Engineer: The target is a NIPSNAP domain-containing protein from Chloroflexota.

Target sequence: MTPSTTTPQHTQESPVIHEFRTYDLKPGSIGAYIHRVADVIEERQKLSPLVGYFYTEIGRLNRVLHIWQYDSVEHRNEMRAAAVAGGNWPPKTHELIEHQYSEIFVPATFLPPLEIERKIGPIFEMRAYTLQPQTTPAWMEAWGQKIKERMELSQPVGIWTSELGQLNRWWHMWSYESWEHRTEARKKFAEIGWPPSSGSLPMAQENMLYNAMPFSPVQ

Starting minibinder sequence: GMTREELIRELEEAMREAEEISKDIKSEENQRNKEKLLERLQRLLQQIGDDPELQQMYLKVMNTL

The two are predicted to dock like this:
Amino acid sequence: MTPSTTTPQHTQESPVIHEFRTYDLKPGSIGAYIHRVADVIEERQKLSPLVGYFYTEIGRLNRVLHIWQYDSVEHRNEMRAAAVAGGNWPPKTHELIEHQYSEIFVPATFLPPLEIERKIGPIFEMRAYTLQPQTTPAWMEAWGQKIKERMELSQPVGIWTSELGQLNRWWHMWSYESWEHRTEARKKFAEIGWPPSSGSLPMAQENMLYNAMPFSPVQ
Amino acid sequence: GMTREELIRELEEAMREAEEISKDIKSEENQRNKEKLLERLQRLLQQIGDDPELQQMYLKVMNTL
Repeated sequence: MTPSTTTPQHTQESPVIHEFRTYDLKPGSIGAYIHRVADVIEERQKLSPLVGYFYTEIGRLNRVLHIWQYDSVEHRNEMRAAAVAGGNWPPKTHELIEHQYSEIFVPATFLPPLEIERKIGPIFEMRAYTLQPQTTPAWMEAWGQKIKERMELSQPVGIWTSELGQLNRWWHMWSYESWEHRTEARKKFAEIGWPPSSGSLPMAQENMLYNAMPFSPVQ
Repeated sequence: GMTREELIRELEEAMREAEEISKDIKSEENQRNKEKLLERLQRLLQQIGDDPELQQMYLKVMNTL
């Protein structure tokens, strides 16, 4: 019997990664920032998927968040090098930025693959938890059992665990069509057993409300 | 340290505060109240231990905020 083209039953595709790029801008800079990114973002998106592009409404003021999907760190490196070599990336925003950092997250295993161009906003709420060490697998399991019911109330932009950077993070961003939608959805949490118990508590929470930038694929 | 009954009372009060904050999270006053409540929850976290009922109460407050 010769080896065939059949994929071995136990071969597992590597999980995608999401690179979170967080920039703190000088006050008053968001309009110029949006304008300058808009000039180049269409070409950049041809290289790798943009998950979403946001700026803060409430929380850490003057903050931008953009999230990119890659198949691997190697894929991320190749696509960013290609973008620079193309001559139109990065956008000309360096004088607007006071601090910037990049971190790698992995989407929660129970979420479907990325859907591009979702109209699920315009309200986006990031809930950023820090978990106790070694507890993420139990959180993944507990949330996986309830996520379908929770998604009937509103859609996540994503749910993520940290991979590189600060560890033990459980970040989840939810969308709402209106403030009334958010209020009604949250009234139903008890009925569906949300949040599920995972057997441990988060050690910290930081929340932010985001606006989607005009070119964000999630709106 | 606080007794279990004191912790329950504190978590119940925290829940009432979180529910008020959640009604209007865009308010600057409610954002400041949220910061203060999170600091209070951090102190309670150190005392809850392994008690499953207290843990669930805490988790619900965190989720409400």

Analyst: The structures and binding effects discussed here may be plausible, but they are computed, not measured.

Engineer: What does L59R, in the binder's third helix, do?

Analyst: Predicted binding is greatly reduced. Leu59 rests against the target's Pro195 and Pro202, whereas the arginine candidate cannot be placed reliably on the target. These nonpolar proline rings probably suit leucine better than a long, charged side chain. The starting design remains the parent, the design that mutations are made on.

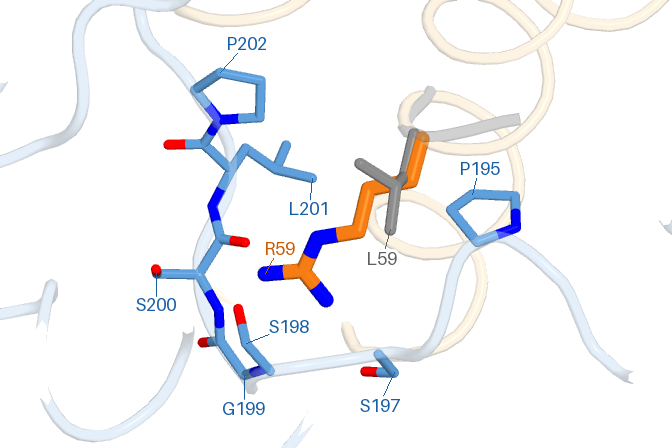
L59R is overlaid on the parent's pose near target Pro195, Leu201 and Pro202, with the old side chain gray, the new one orange and target residues blue. In every panel, a dashed line is a polar contact in that particular model; the text counts only contacts that most of the models share.

Engineer: And T64K, at the end of that helix?

Analyst: It ranks far lower, so threonine stays. Thr64 makes a backbone hydrogen bond to the target's Arg186, and with lysine no dependable bound arrangement emerges. Repulsion between lysine and that arginine is a reasonable guess.

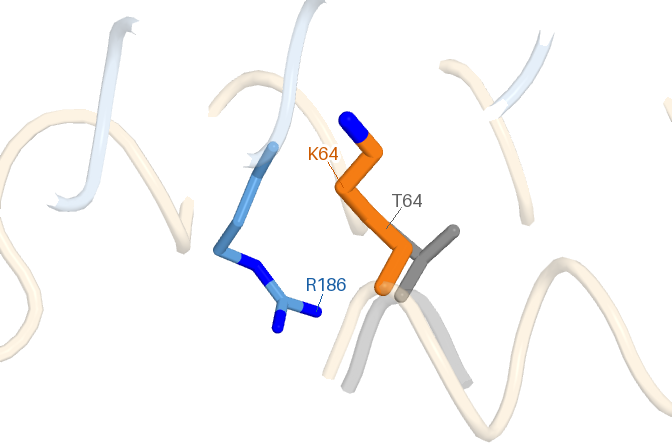
T64K is shown beside target Arg186.

Engineer: How does S22D in the first helix fare?

Analyst: Predicted binding is improved. Ser22 only grazes the target's Arg182 and Arg186, while Asp22 forms salt bridges with both. A negative carboxylate appears to complement this positively charged face of a target helix. This candidate becomes the parent.

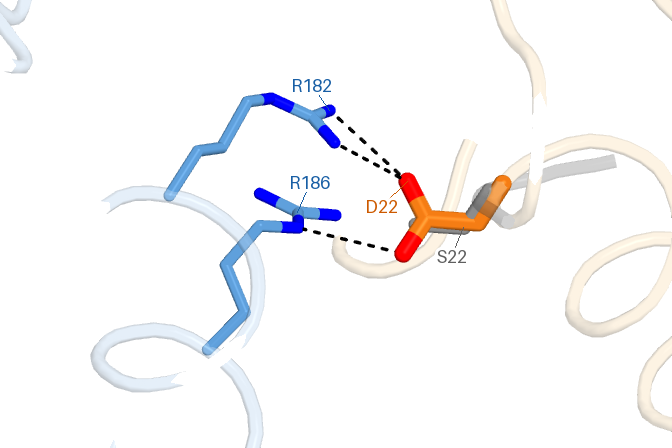
S22D is shown with target Arg182 and Arg186.

Engineer: What about D22E, which keeps the charge?

Analyst: That comes out behind in the prediction, and Asp22 is kept. Glu22 bridges to the same arginines, and the binder's Met62 even gains contact with target Ala204, so the contacts don't explain the drop. The longer, more flexible glutamate may cost more to hold in place.

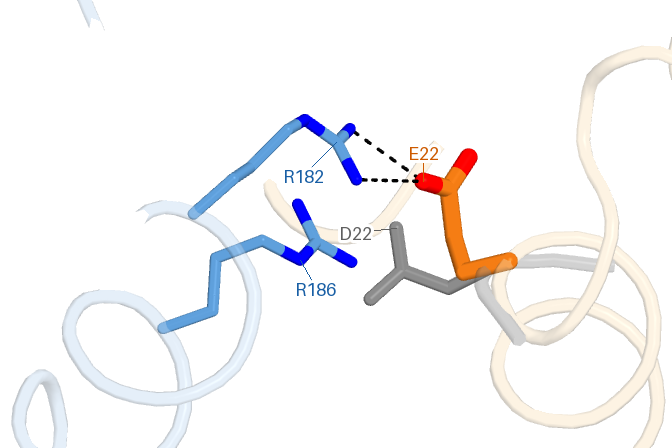
D22E appears alongside target Arg182 and Arg186.

Engineer: What happens with M62F in the third helix?

Analyst: It ranks higher and is carried forward. Met62 lies against the target's Pro202 and Gln205, with backbone hydrogen bonds to Arg127 and Gln205. Phe62 gives up the Arg127 bond but extends the packing to Tyr129 and Ala204, suggesting that a broad, nonpolar ring fits this strand surface well.

Other contacts shift too. Binder Lys34 and Leu38 now engage target Gln205, while binder Lys26 loses its salt bridge to target Glu57.

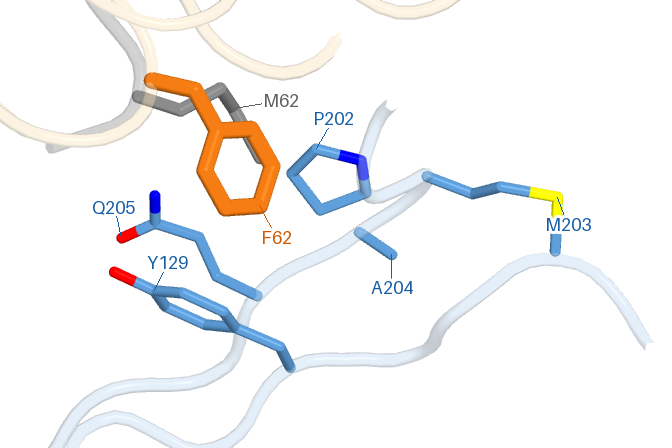
M62F is shown among target Tyr129, Pro202, Ala204 and Gln205.

Engineer: How does a different ring, F62H, compare?

Analyst: Predicted binding is reduced, so the parent keeps Phe62. His62 still touches the target's Tyr129, Pro202 and Gln205, and adds hydrogen bonding to Gln205 and Arg127, but it misses Ala204. The extra bonds apparently do not compensate for a smaller, more polar ring.

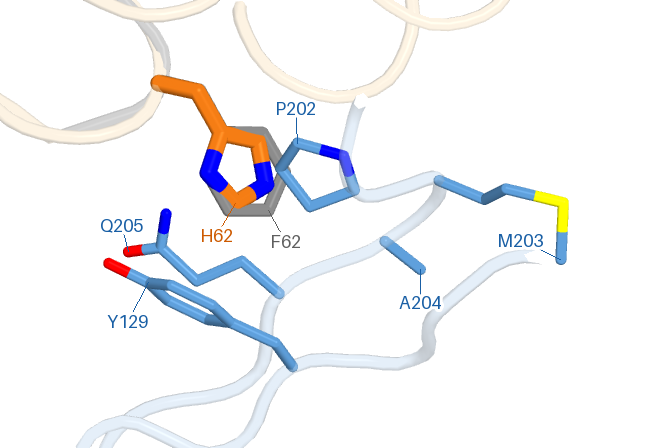
F62H is drawn with target Tyr129, Pro202, Ala204 and Gln205.

Engineer: Suppose I25P, in the loop after the first helix, is combined with F62M and N63V in the third?

Analyst: The candidate falls far behind in the prediction and is dropped. Ile25 nestles against the target's Trp179, Arg182 and Leu209, of which proline retains only Trp179. Met62 loses the packing on target Tyr129 and Ala204. Val63 preserves asparagine's backbone bonds and its contact with target Pro195, and adds Phe189.

Reverting to methionine probably hurts, and proline may both shrink the loop's contact surface and constrain its shape, but their shares cannot be separated.

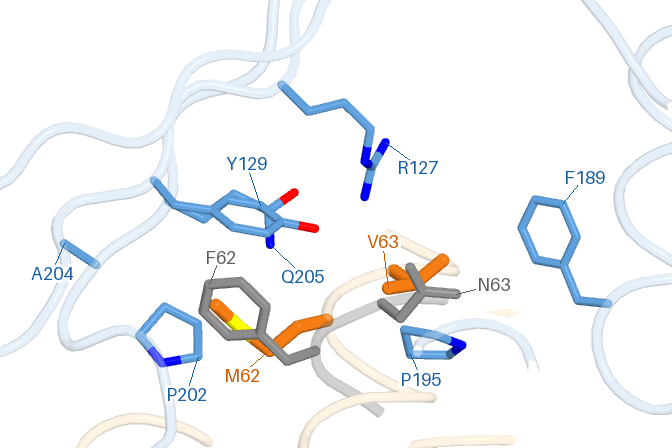
F62M and N63V are shown near target Tyr129, Phe189, Pro195, Pro202 and Gln205.

Engineer: What does I25N do by itself?

Analyst: It sharply reduces predicted binding, leaving no trustworthy pose to inspect. The parent's Ile25 covers a largely nonpolar patch formed by target Trp179, Leu209 and Arg182, and a polar amide is probably a poor substitute there. Isoleucine stays.

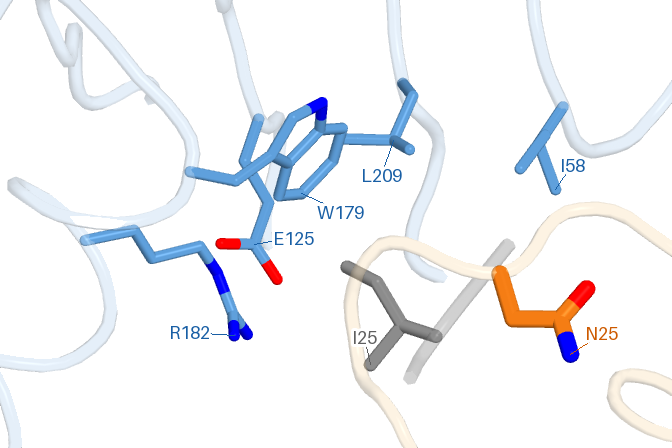
I25N is superimposed on the parent's pose near target Trp179, Arg182 and Leu209.

Engineer: Back in the third helix, what about F62L?

Analyst: This one ranks lower, and Phe62 is retained. Leucine keeps the target's Pro202 and Gln205 and regains the backbone bond to Arg127, but reaches neither Tyr129 nor Ala204. Binder Lys34 also loses its hydrogen bond to Gln205. Being hydrophobic seems insufficient without the ring's size and shape.

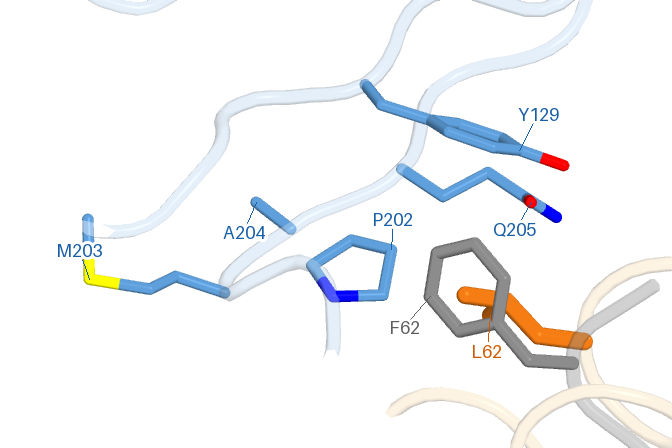
F62L appears with target Tyr129, Pro202, Ala204 and Gln205.

Engineer: And Q31L in the second helix?

Analyst: Predicted binding is essentially unchanged. Glutamine and leucine both lean on Ile58 in a target loop, so the amide seems dispensable for that contact. Binder Lys26 recovers its salt bridge to target Glu57 without a net benefit. The parent keeps Gln31.

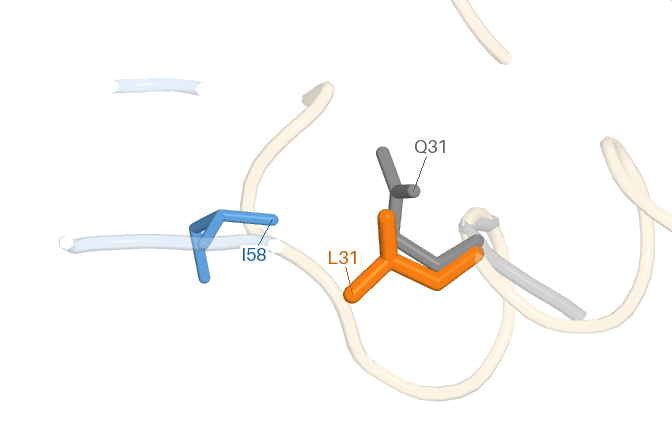
Q31L is shown next to target Ile58.

Engineer: How about Q31W together with N63I and T64Y near the binder's tail?

Analyst: Together they rank lower, and none is kept. Trp31 spreads from the target's Ile58 onto Gly59, Asn207, Met208 and Leu209. Ile63 gains target Tyr129 but loses asparagine's backbone bond to Arg186, while Tyr64 keeps the backbone bond threonine makes. The bond between binder Lys34 and target Gln205 also disappears. The lost bonds might outweigh the wider packing, though no single mutation can be blamed.

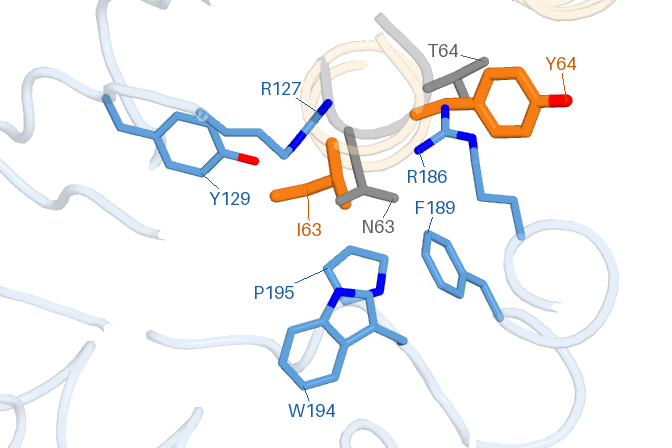
N63I and T64Y are drawn with target Arg127, Tyr129, Arg186 and Pro195.

Engineer: What does F62V give?

Analyst: Reduced predicted binding, so the parent stands. Val62 makes backbone bonds to the target's Arg127 and Gln205, but of phenylalanine's packing partners it keeps only Tyr129. It is probably too short to span the site, and its branching near the backbone is generally less favorable in a helix.

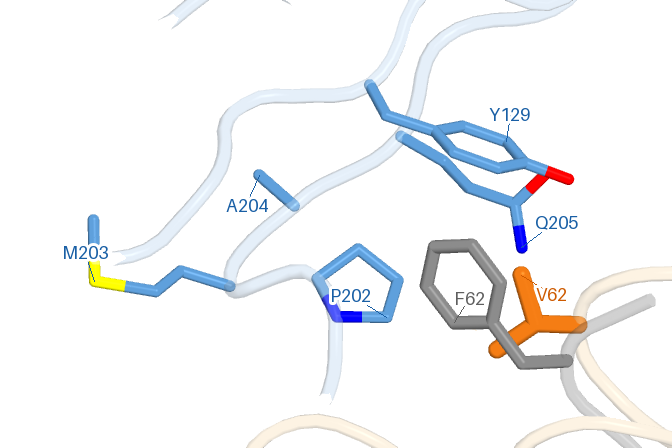
F62V is shown among target Tyr129, Pro202, Ala204 and Gln205.

Engineer: What about Q42E and L45V in the second helix, with N63F in the third?

Analyst: This candidate comes out ahead in the prediction, and all three mutations enter the parent. Phe63 keeps asparagine's backbone bonds to target Arg127 and Arg186 and its contact with Pro195, while also reaching Tyr129 and Trp139. Glu42 settles against target Ala204, which glutamine only brushes. Val45 touches target Leu201 and Met203, as leucine does.

Binder Leu59 also shifts from target Pro195 to Leu201. Aromatic packing by Phe63 is an appealing explanation for the gain, but that mutation is not tested alone.

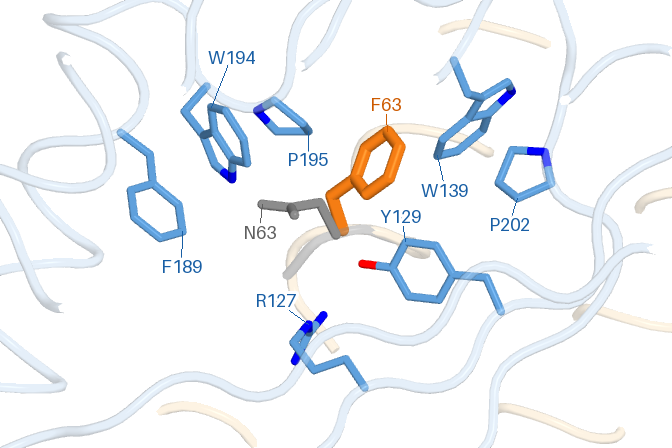
N63F is shown with target Arg127, Tyr129, Trp139 and Pro195.

Engineer: How does F62W fare alongside I48M in the second helix and L65V at the C-terminus?

Analyst: The combination ranks lower and is set aside. Trp62 has the same partners as phenylalanine. Met48, however, loses isoleucine's hold on target Leu201, and Val65 only skims Arg127 and Asn207, the target residues to which Leu65 makes backbone hydrogen bonds. Those losses could account for the result, so tryptophan's own effect remains uncertain.

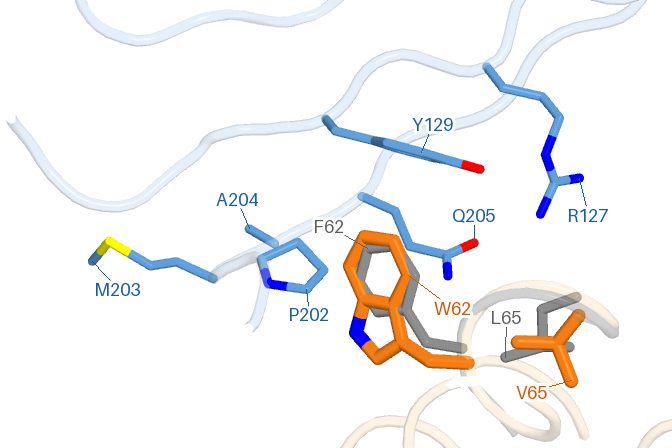
F62W and L65V appear near target Arg127, Tyr129, Pro202 and Gln205.

Engineer: And K26R in the loop, with L38R and L44I in the second helix?

Analyst: They come out about level in the prediction, leaving the parent in place. Arg26 keeps lysine's contact with target Trp179 and adds Ile58. Arg38 lies against target Gln205 as leucine does, perhaps using its hydrocarbon stem. Neither residue at binder position 44 steadily touches the target. The main packing appears undisturbed, although opposing effects could be cancelling.

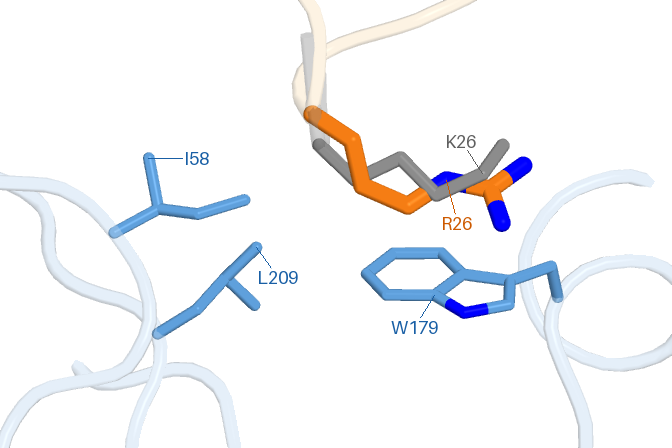
K26R is drawn with target Ile58, Trp179 and Leu209.

Engineer: What does K23A in the first helix do?

Analyst: It leaves predicted binding about the same and is not adopted. Neither lysine nor alanine makes a lasting target contact here, which probably explains the tolerance despite some shifts elsewhere.

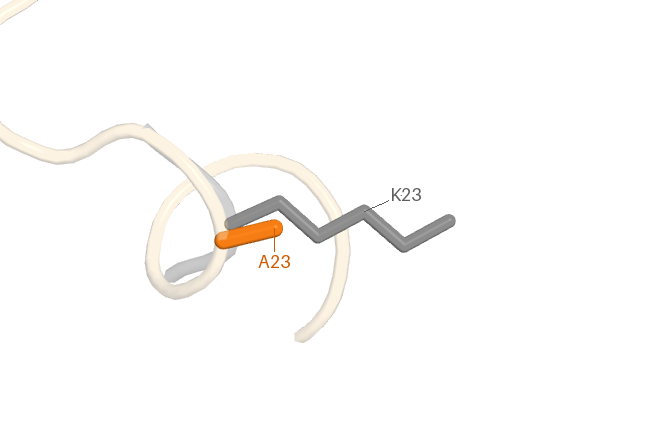
K23A is shown with no target residue near enough to draw.

Engineer: Which design ranks highest overall?

Analyst: The one carrying S22D, Q42E, L45V, M62F and N63F. Its predicted binding is greatly improved over the start, and its interface is modelled with confidence.

Final sequence: GMTREELIRELEEAMREAEEIDKDIKSEENQRNKEKLLERLERLVQQIGDDPELQQMYLKVFFTL

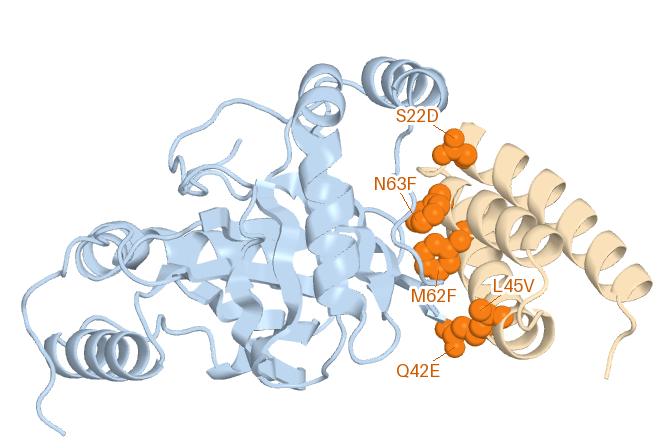
The final complex has the target in pale blue and the binder in pale orange, with side chains that differ from the start as orange spheres.

Engineer: So what does this target want from a binder?

Analyst: The predictions favor a short acid, aspartate, at binder position 22, facing target Arg182 and Arg186. Nearby, they favor nonpolar Ile25 against target Trp179 and Leu209. In the third helix they prefer Leu59 beside the target's proline-containing loop, and Phe62 across target Tyr129, Pro202, Ala204 and Gln205.

Phe63, reaching target Tyr129 and Trp139, is favored as part of a set with Glu42 and Val45. Ile48 and Leu65 look worth keeping, though that evidence also comes from combined mutations. Binder positions 23, 26, 38 and 44 tolerate the changes tried, as position 31 does leucine.

The predictions argue against arginine at 59, lysine at 64, asparagine and possibly proline at 25, glutamate in place of Asp22, and smaller or more polar replacements for Phe62. They appear to reward matching charge and shape more than simply adding contacts.